Student: One arginine sits in a loop of this target, apart from the strands that form most of the site. What is the protein, and how does the binder meet that residue?

The target sequence is: MRNDLFLFGLFLTLMRLGFYHAADFKFTNVICKSYNESWFLIHNCRLKAVNRHKTSYNFNGTILYPGNHIIINIQLFKKENGYKPWLYKITFDLCRFLKKAYNPVAILVFKLFKDYSNFNHPCPFVGRQLINDLHLSYDALPLPMPTGEFLIEIDCFFDLKILLSTKLYFQIREDFTRS

The starting design, a 66-residue minibinder, is: MTKKEKEAEKFLELAKKIAKKYGDKSPNNLPAYAPKLDDEEFKIFAKNINDDEMFEKLKKEIEELK

Modelled complex:
């Protein structure tokens, strides 16, 4: 009888350890919009398949007129009954940020994107703008996140006018299966 | 039809089937539904959905379904 209680306790512990290590991140949709195609032309904004359970974000656009005053607004949403504002809403000056990083949340978000992009250079921004095969694991996220469905909206304002909006959807779920 | 043309037709059939089932989704979200495919179907789907020319062809065909 005491060996049965020990084995049952060990079993529960092992199940909990395996359960806590199985979380997956996946991009589920992306919607890009240019508000002025004479200034920002989008060539491609979409997901690609990395494997059956993983997608990558890909972006290809051209800035046709140099941007020297660029404000970025980032808003995170979590899906409850509809997508509701969740945790962070930040605004920062991109040109200032690229000279000397500020805003702790902007630093974390930029770190996720920078190595997949050609954005890591000082202003002005002109010409081809690329994100290639951006894919993340749950462990790469800067903060622990609950399971669920999320939206990160990134709005870019050139000279105080909205020029580009990107809605990037993702999910975080427990990976219980290898189907 | 060539082998390449048969594969392209199979891809377009698979992608349109997914798009119809989840009707309010743009082509941008189709890779998220890849777990619904068997292994051979996924191989065809992934190869072709990742090809920019095939993706643009798919977008036009989905727009024609509306």
């Amino acid at each position: 009888m005491r060996n049965d209680l020990f084995l049952f306790g060990l079993f529960l512990t092992l199940m909990r350890l395996g359960f806590y290590h199985a979380a997956d991140f996946k991009f589920t949709n992306v919607i890009c919009k240019s508000y002025n195609e004479s200034w920002f032309l989008i060539h491609n904004c979409r997901l690609k398949a990395v494997n059956r359970h993983k997608t990558s974000y890909n972006f290809n656009g051209t800035i046709l007129y140099p941007g020297n005053h660029i404000i970025i607004n980032i808003q995170l949403f979590k899906k409850e009954n509809g997508y509701k504002p969740w945790l962070y809403k930040i605004t920062f000056d991109l040109c200032r940020f690229l000279k000397k990083a500020y805003n702790p949340v902007a630093i974390l978000v930029f770190k996720l994107f920078k190595d997949y992009s050609n954005f890591n250079h000082p202003c002005p921004f002109v010409g081809r703008q690329l994100i290639n095969d951006l894919h993340l694991s749950y462990d790469a996220l800067p903060l622990p996140m609950p399971t669920g469905e999320f939206l990160i909206e990134i709005d870019c304002f050139f000279d105080l006018k909205i020029l580009l909006s990107t809605k990037l959807y993702f999910q975080i779920r427990e990976d219980f299966t290898r189907s | 039809m060539t082998k390449k043309e048969k594969e392209a037709e199979k891809f377009l059939e698979l992608a349109k089937k997914i798009a119809k089932k989840y009707g309010d989704k743009s082509p941008n979200n189709l890779p998220a539904y890849a777990p619904k495919l068997d292994d051979e179907e996924f191989k065809i789907f992934a190869k072709n959905i990742n090809d920019d020319e095939m993706f643009e062809k798919l977008k036009k065909e989905i727009e024609e379904l509306k």

Tutor: The target is a Drosophila MD-2-related lipid-recognition domain-containing protein, or one domain of it. Every structure and outcome here is a computed prediction, untested by experiment.

The arginine is target R52. It forms a salt bridge with binder D39, hydrogen bonds to the binder's backbone, and lies against binder P35 and F42. A second target arginine, R46, sits on a strand, where it pairs with D52 and rests against F55, both in the binder's fourth helix. The binder's second helix sets N28, N29, P31 and A32 against the strands. Both chains have an N29, so I specify which is meant.

Student: Which direction does binding move with the binder edit D51P?

Tutor: Sharply downward, by prediction. Binder D51 lies in the loop before the fourth helix and only grazes target R46, yet the proline variant has no reliable placement on the target. Proline restricts the backbone and lacks an amide hydrogen, so it may distort the turn that positions binder D52 and F55.

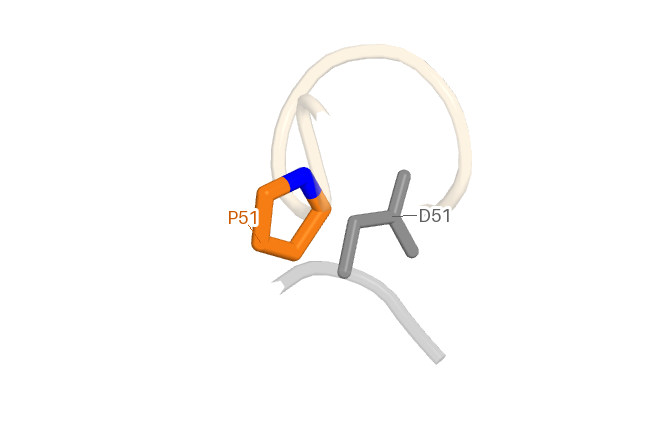
D51P is shown on the earlier design's pose, with the old side chain gray, the new one orange, and no target residue, otherwise blue, near enough to draw. Throughout, dashed lines are the polar contacts of just the one model drawn; the text follows the consensus of the predictions, so the two can differ.

Student: Is F55D better, worse or the same as the starting design for binding?

Tutor: Far worse, as modelled. The phenylalanine ring lies against target R46, and with aspartate there is no dependable bound arrangement. An acid might seem a natural partner for arginine, but it probably cannot replace the broad face of a ring. The starting design stays.

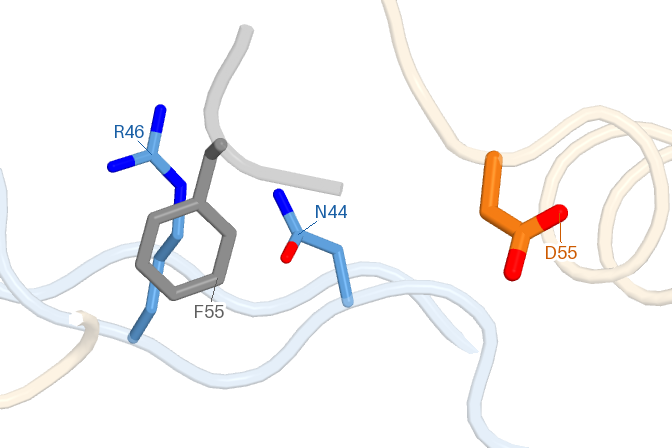
F55D is shown on the earlier design's pose, beside target N44 and R46.

Student: How does P31A change affinity for the target?

Tutor: It is predicted to raise it, making this the best design so far. Alanine touches target L47, K48 and A49, just as proline does. The differences lie elsewhere: binder N28 gains a backbone-to-backbone hydrogen bond with target L47, and binder N29 gains bonds to target N29 and the V30 backbone. The bonds from binder N28 to target V30 and from binder D52 to target N44 disappear. Removing proline may let the second helix settle more comfortably on the strands.

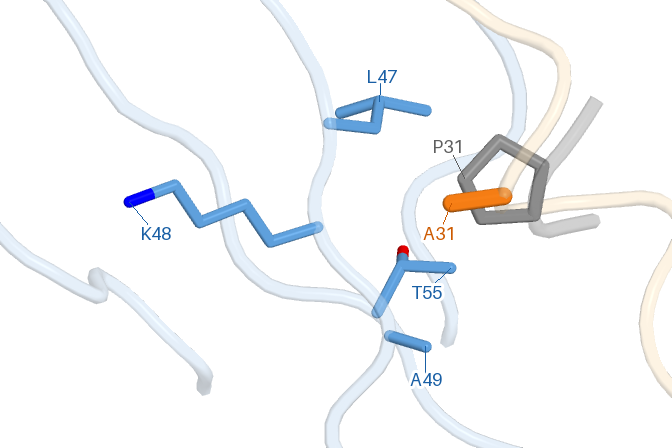
P31A is shown with target L47, K48, A49 and T55.

Student: With alanine carried forward, which way does binding move with A31D and A32I together?

Tutor: Steeply downward, in the prediction. Binder residue 31 leaves the target's L47 to A49 stretch for T28, while residue 32 loses its backbone bond to target K26 and its contact with T28. A charge may be costly in that snug spot, or isoleucine too bulky, but this trial cannot separate the two.

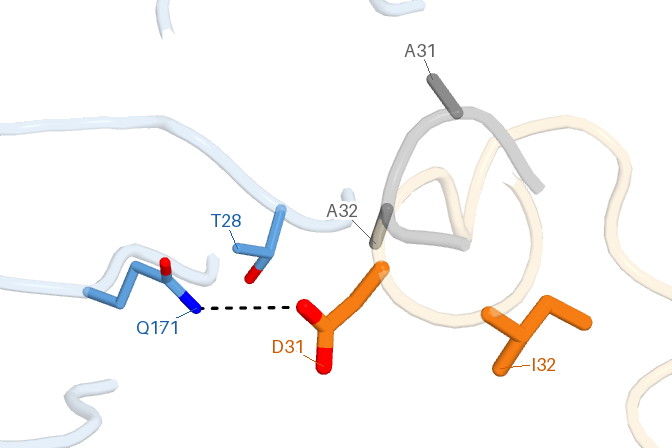
A31D and A32I are shown with target T28 and Q171, the old binder laid onto the new pose.

Student: Is A31T alone better, worse or the same as the best design so far?

Tutor: Worse, as computed. Where alanine sits against target L47, K48 and A49, threonine only brushes K26, L47 and T55. The hydrogen bonds gained with P31A also go, though others form. Threonine branches close to the backbone, which may suit neither the helix nor the space.

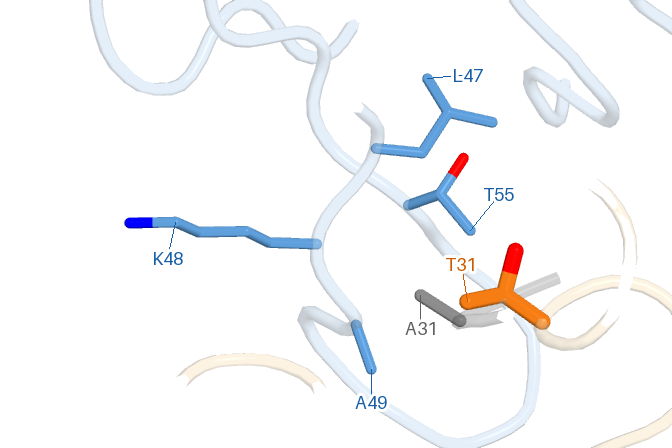
A31T is shown with target L47, K48, A49 and T55.

Student: What does N28L do to affinity?

Tutor: It is expected to lower it greatly. Leucine keeps the contact with target R46 and the backbone bond to L47, but loses the hydrogen bond to the C45 backbone. The two side chains are similar in size, so the likely difference is asparagine's amide, which can satisfy exposed polar groups along a strand.

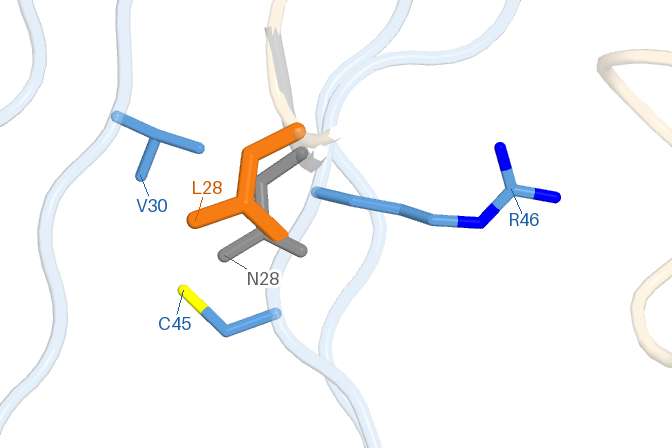
N28L is shown with target V30, C45 and R46.

Student: Next door on the binder, which direction does N29H take binding?

Tutor: Downward, by prediction. Histidine still touches target N29, but loses asparagine's hydrogen bonds to that residue and to the V30 backbone. Binder N28 also trades its bonds with target C45 and L47 for one with V30. The larger ring may nudge this part of the helix out of line.

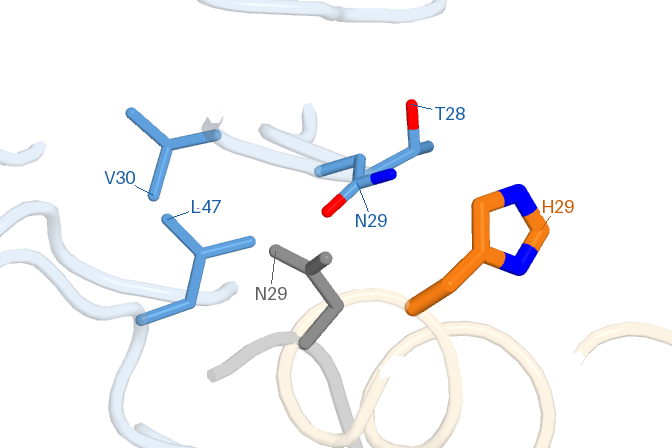
Binder N29H is shown with target T28, N29, V30 and L47.

Student: Is D39E with F55Q better, worse or the same?

Tutor: Worse, as modelled. Glutamate, in the third helix, keeps the salt bridge to target R52, and glutamine still lies against R46. However, binder D38 loses its backbone bond to target R52, and binder F42 parts from target N51. The longer acid could shift the fit around that loop, or glutamine could be a poor substitute for a ring; neither edit is tested alone.

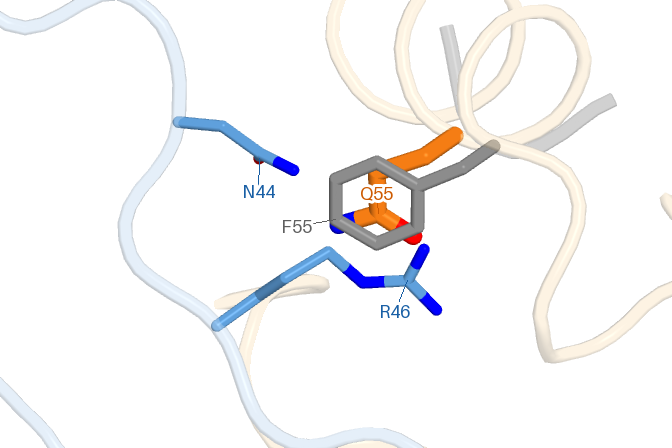
F55Q is shown with target N44 and R46.

Student: How do L37F and F55D together change affinity?

Tutor: They are predicted to lower it greatly. Beforehand, the loop residue L37 bonds through its backbone to target R52, and F55 covers target R46. Afterward the binder cannot be placed with confidence. F55D alone does the same to the starting design, so this says little about L37F.

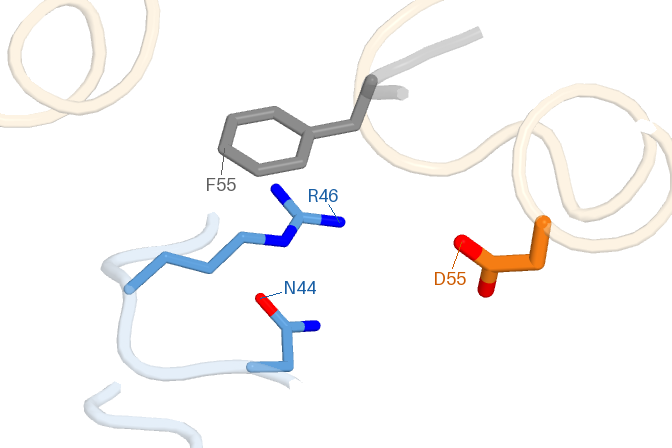
F55D is shown near target N44 and R46, with the variant laid onto the earlier design's pose.

Student: Where does binding go with binder N29T?

Tutor: Downward, in the prediction. Threonine stays against target N29 but makes neither of asparagine's hydrogen bonds, and binder A31 loses touch with target K48 and A49. Since histidine drops the same bonds, the reach and geometry of the amide seem to matter more than polarity alone.

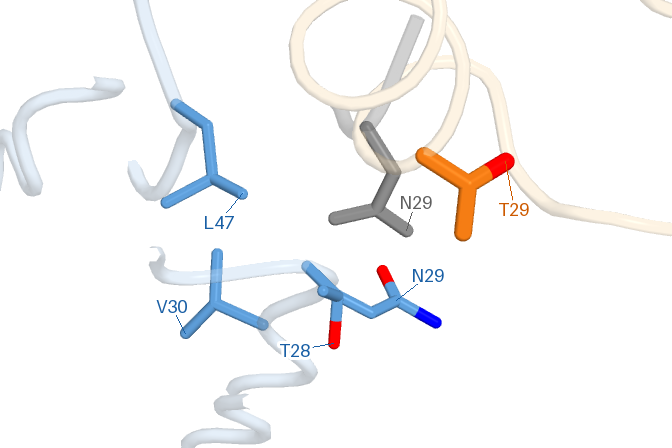
Binder N29T is shown with target T28, N29, V30 and L47.

Student: Is F55D by itself, now on the design carrying A31, better, worse or the same?

Tutor: Far worse, as computed. Aspartate gives up the contact with target R46 and finds no lasting replacement, and binder N29 comes away from target N29. Alanine at 31 evidently does not make up for the missing ring.

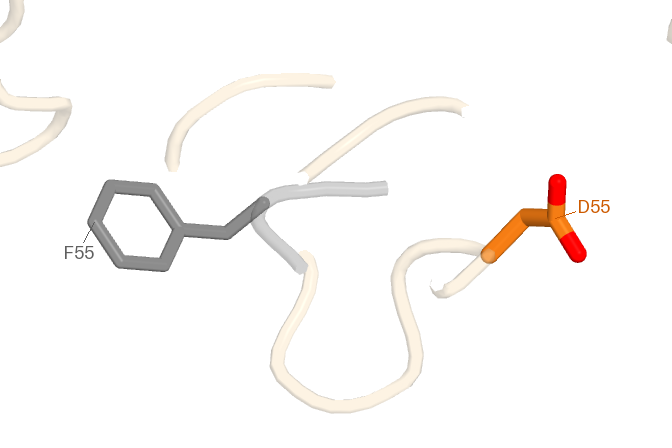
F55D is shown with the old binder laid onto the new pose and no target residue near enough to draw.

Student: How does A31H combined with F55Y change affinity?

Tutor: It is predicted to raise it, and both edits enter the best design so far. Histidine keeps the contacts with target L47, K48 and A49, reaches T55, and hydrogen bonds to the L47 backbone, while its own backbone bonds to target K26. Tyrosine lies against target R46 as phenylalanine does. Binder N28 and N29 lose some bonds, though N28 gains one to the target's V30 backbone. A flat, polar ring at 31 may fit where branched threonine does not, but the credit belongs to the pair.

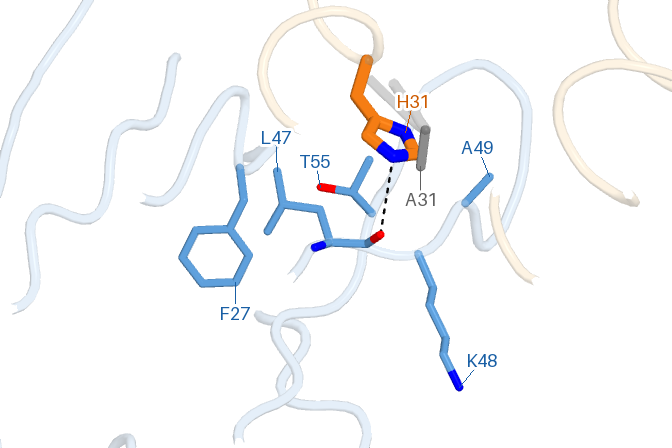
A31H is shown with target F27, L47, K48, A49 and T55.

Student: From there, which direction does binding move with H31S and L37F?

Tutor: Sharply downward, by prediction. Serine retains the backbone bond to target K26 but loses the bond to L47 and all of histidine's packing. Phenylalanine at 37 preserves the backbone bond to target R52. That suggests serine is too short, although a cost from L37F cannot be excluded.

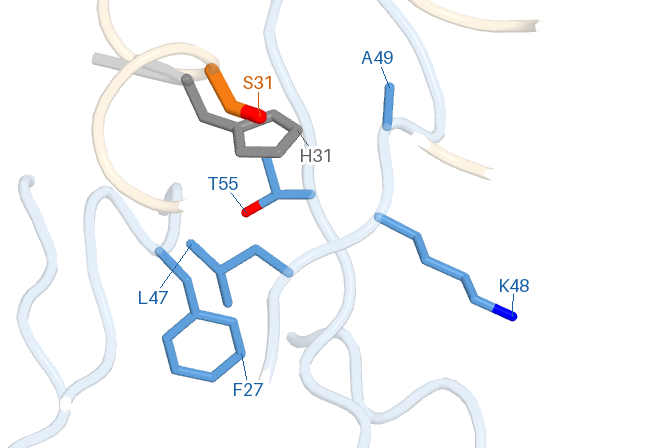
H31S is shown with target F27, L47, K48, A49 and T55.

Student: Is N28I better, worse or the same as the best design so far?

Tutor: Far worse, as modelled. Here binder N28 hydrogen bonds to the backbone of target V30, C45 and L47. Isoleucine makes none of those bonds and merely skims target T28 and N29, and binder H31 loses its bond to target L47. As with leucine, a hydrocarbon seems unable to stand in for the amide.

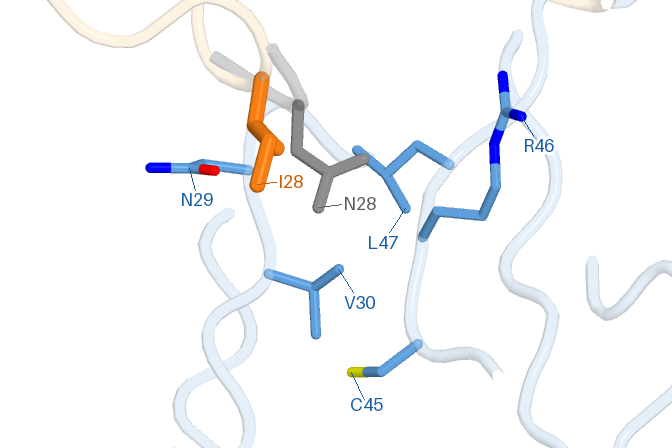
N28I is shown with target N29, V30, C45, R46 and L47.

Student: What does A46K do to affinity?

Tutor: It is expected to leave it about unchanged, so the edit is not kept. Binder A46, in the third helix, hardly reaches target A49. Lysine rests against it and hydrogen bonds to the target's V50 backbone, while binder P35 loses a backbone bond to target R52. That loss, or the cost of ordering a flexible side chain, may cancel the gains.

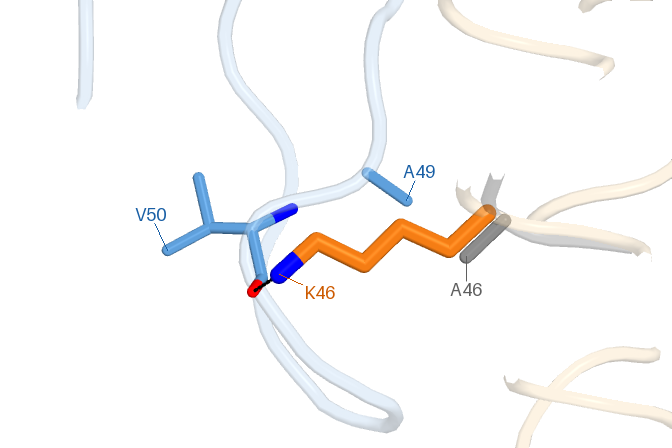
A46K is shown with target A49 and V50.

Student: Which way does binding move with K25L?

Tutor: Upward, in the prediction, and the edit is kept. Neither lysine nor leucine at this binder loop position holds a contact with the target. Nearby, binder N29 gains a hydrogen bond to the target's T28 backbone, and binder N28 stops touching target N29. Leucine may influence how the loop leads into the second helix, but the contacts do not really explain the gain.

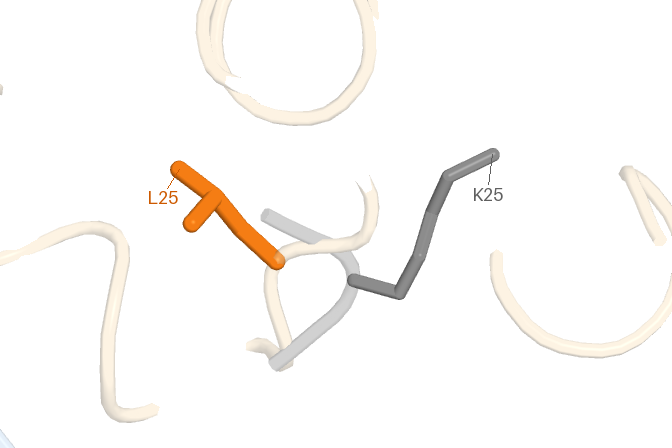
K25L is shown with no target residue near enough to draw.

Student: Which design is best overall?

Tutor: The one carrying K25L, P31H and F55Y relative to the start. It is predicted to bind far better than the starting design, with a confidently modelled interface.

Its sequence is: MTKKEKEAEKFLELAKKIAKKYGDLSPNNLHAYAPKLDDEEFKIFAKNINDDEMYEKLKKEIEELK

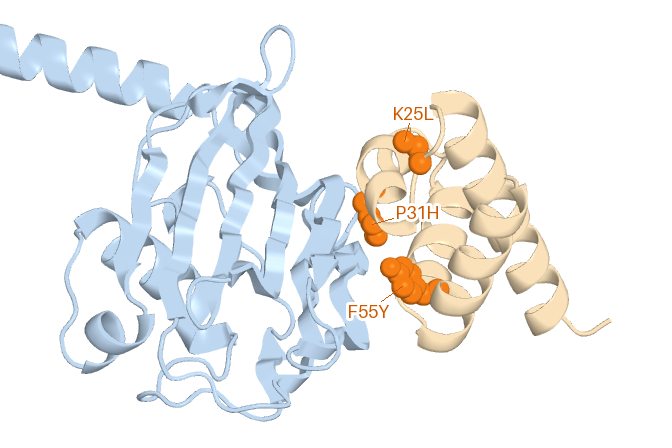
The whole final complex is shown with the target pale blue, the binder pale orange, and side chains that differ from the start as orange spheres.

Student: What does this target want from a binder?

Tutor: The predictions favor a helix that offers hydrogen bonds to the backbone of the target's strands. That means asparagine at binder 28, facing target V30, C45 and L47, and asparagine at binder 29, facing target T28 and N29. At binder 31, against target L47 to A49, alanine beats proline and threonine, and histidine does better still when paired with tyrosine at 55.

Around target R46, they favor an aromatic ring at binder 55, alongside the salt bridge from binder D52. Target R52 is held by binder D39, F42 and the backbone of P35 and L37, although no trial isolates these contacts or that of D52. Leucine is favored over lysine at binder 25, for unclear reasons.

They disfavor leucine or isoleucine at binder 28, histidine or threonine at 29, proline at 51, and aspartate at 55, despite the neighboring arginine. Aspartate or serine at 31 and glutamine at 55 also look risky, though each appears only alongside another edit.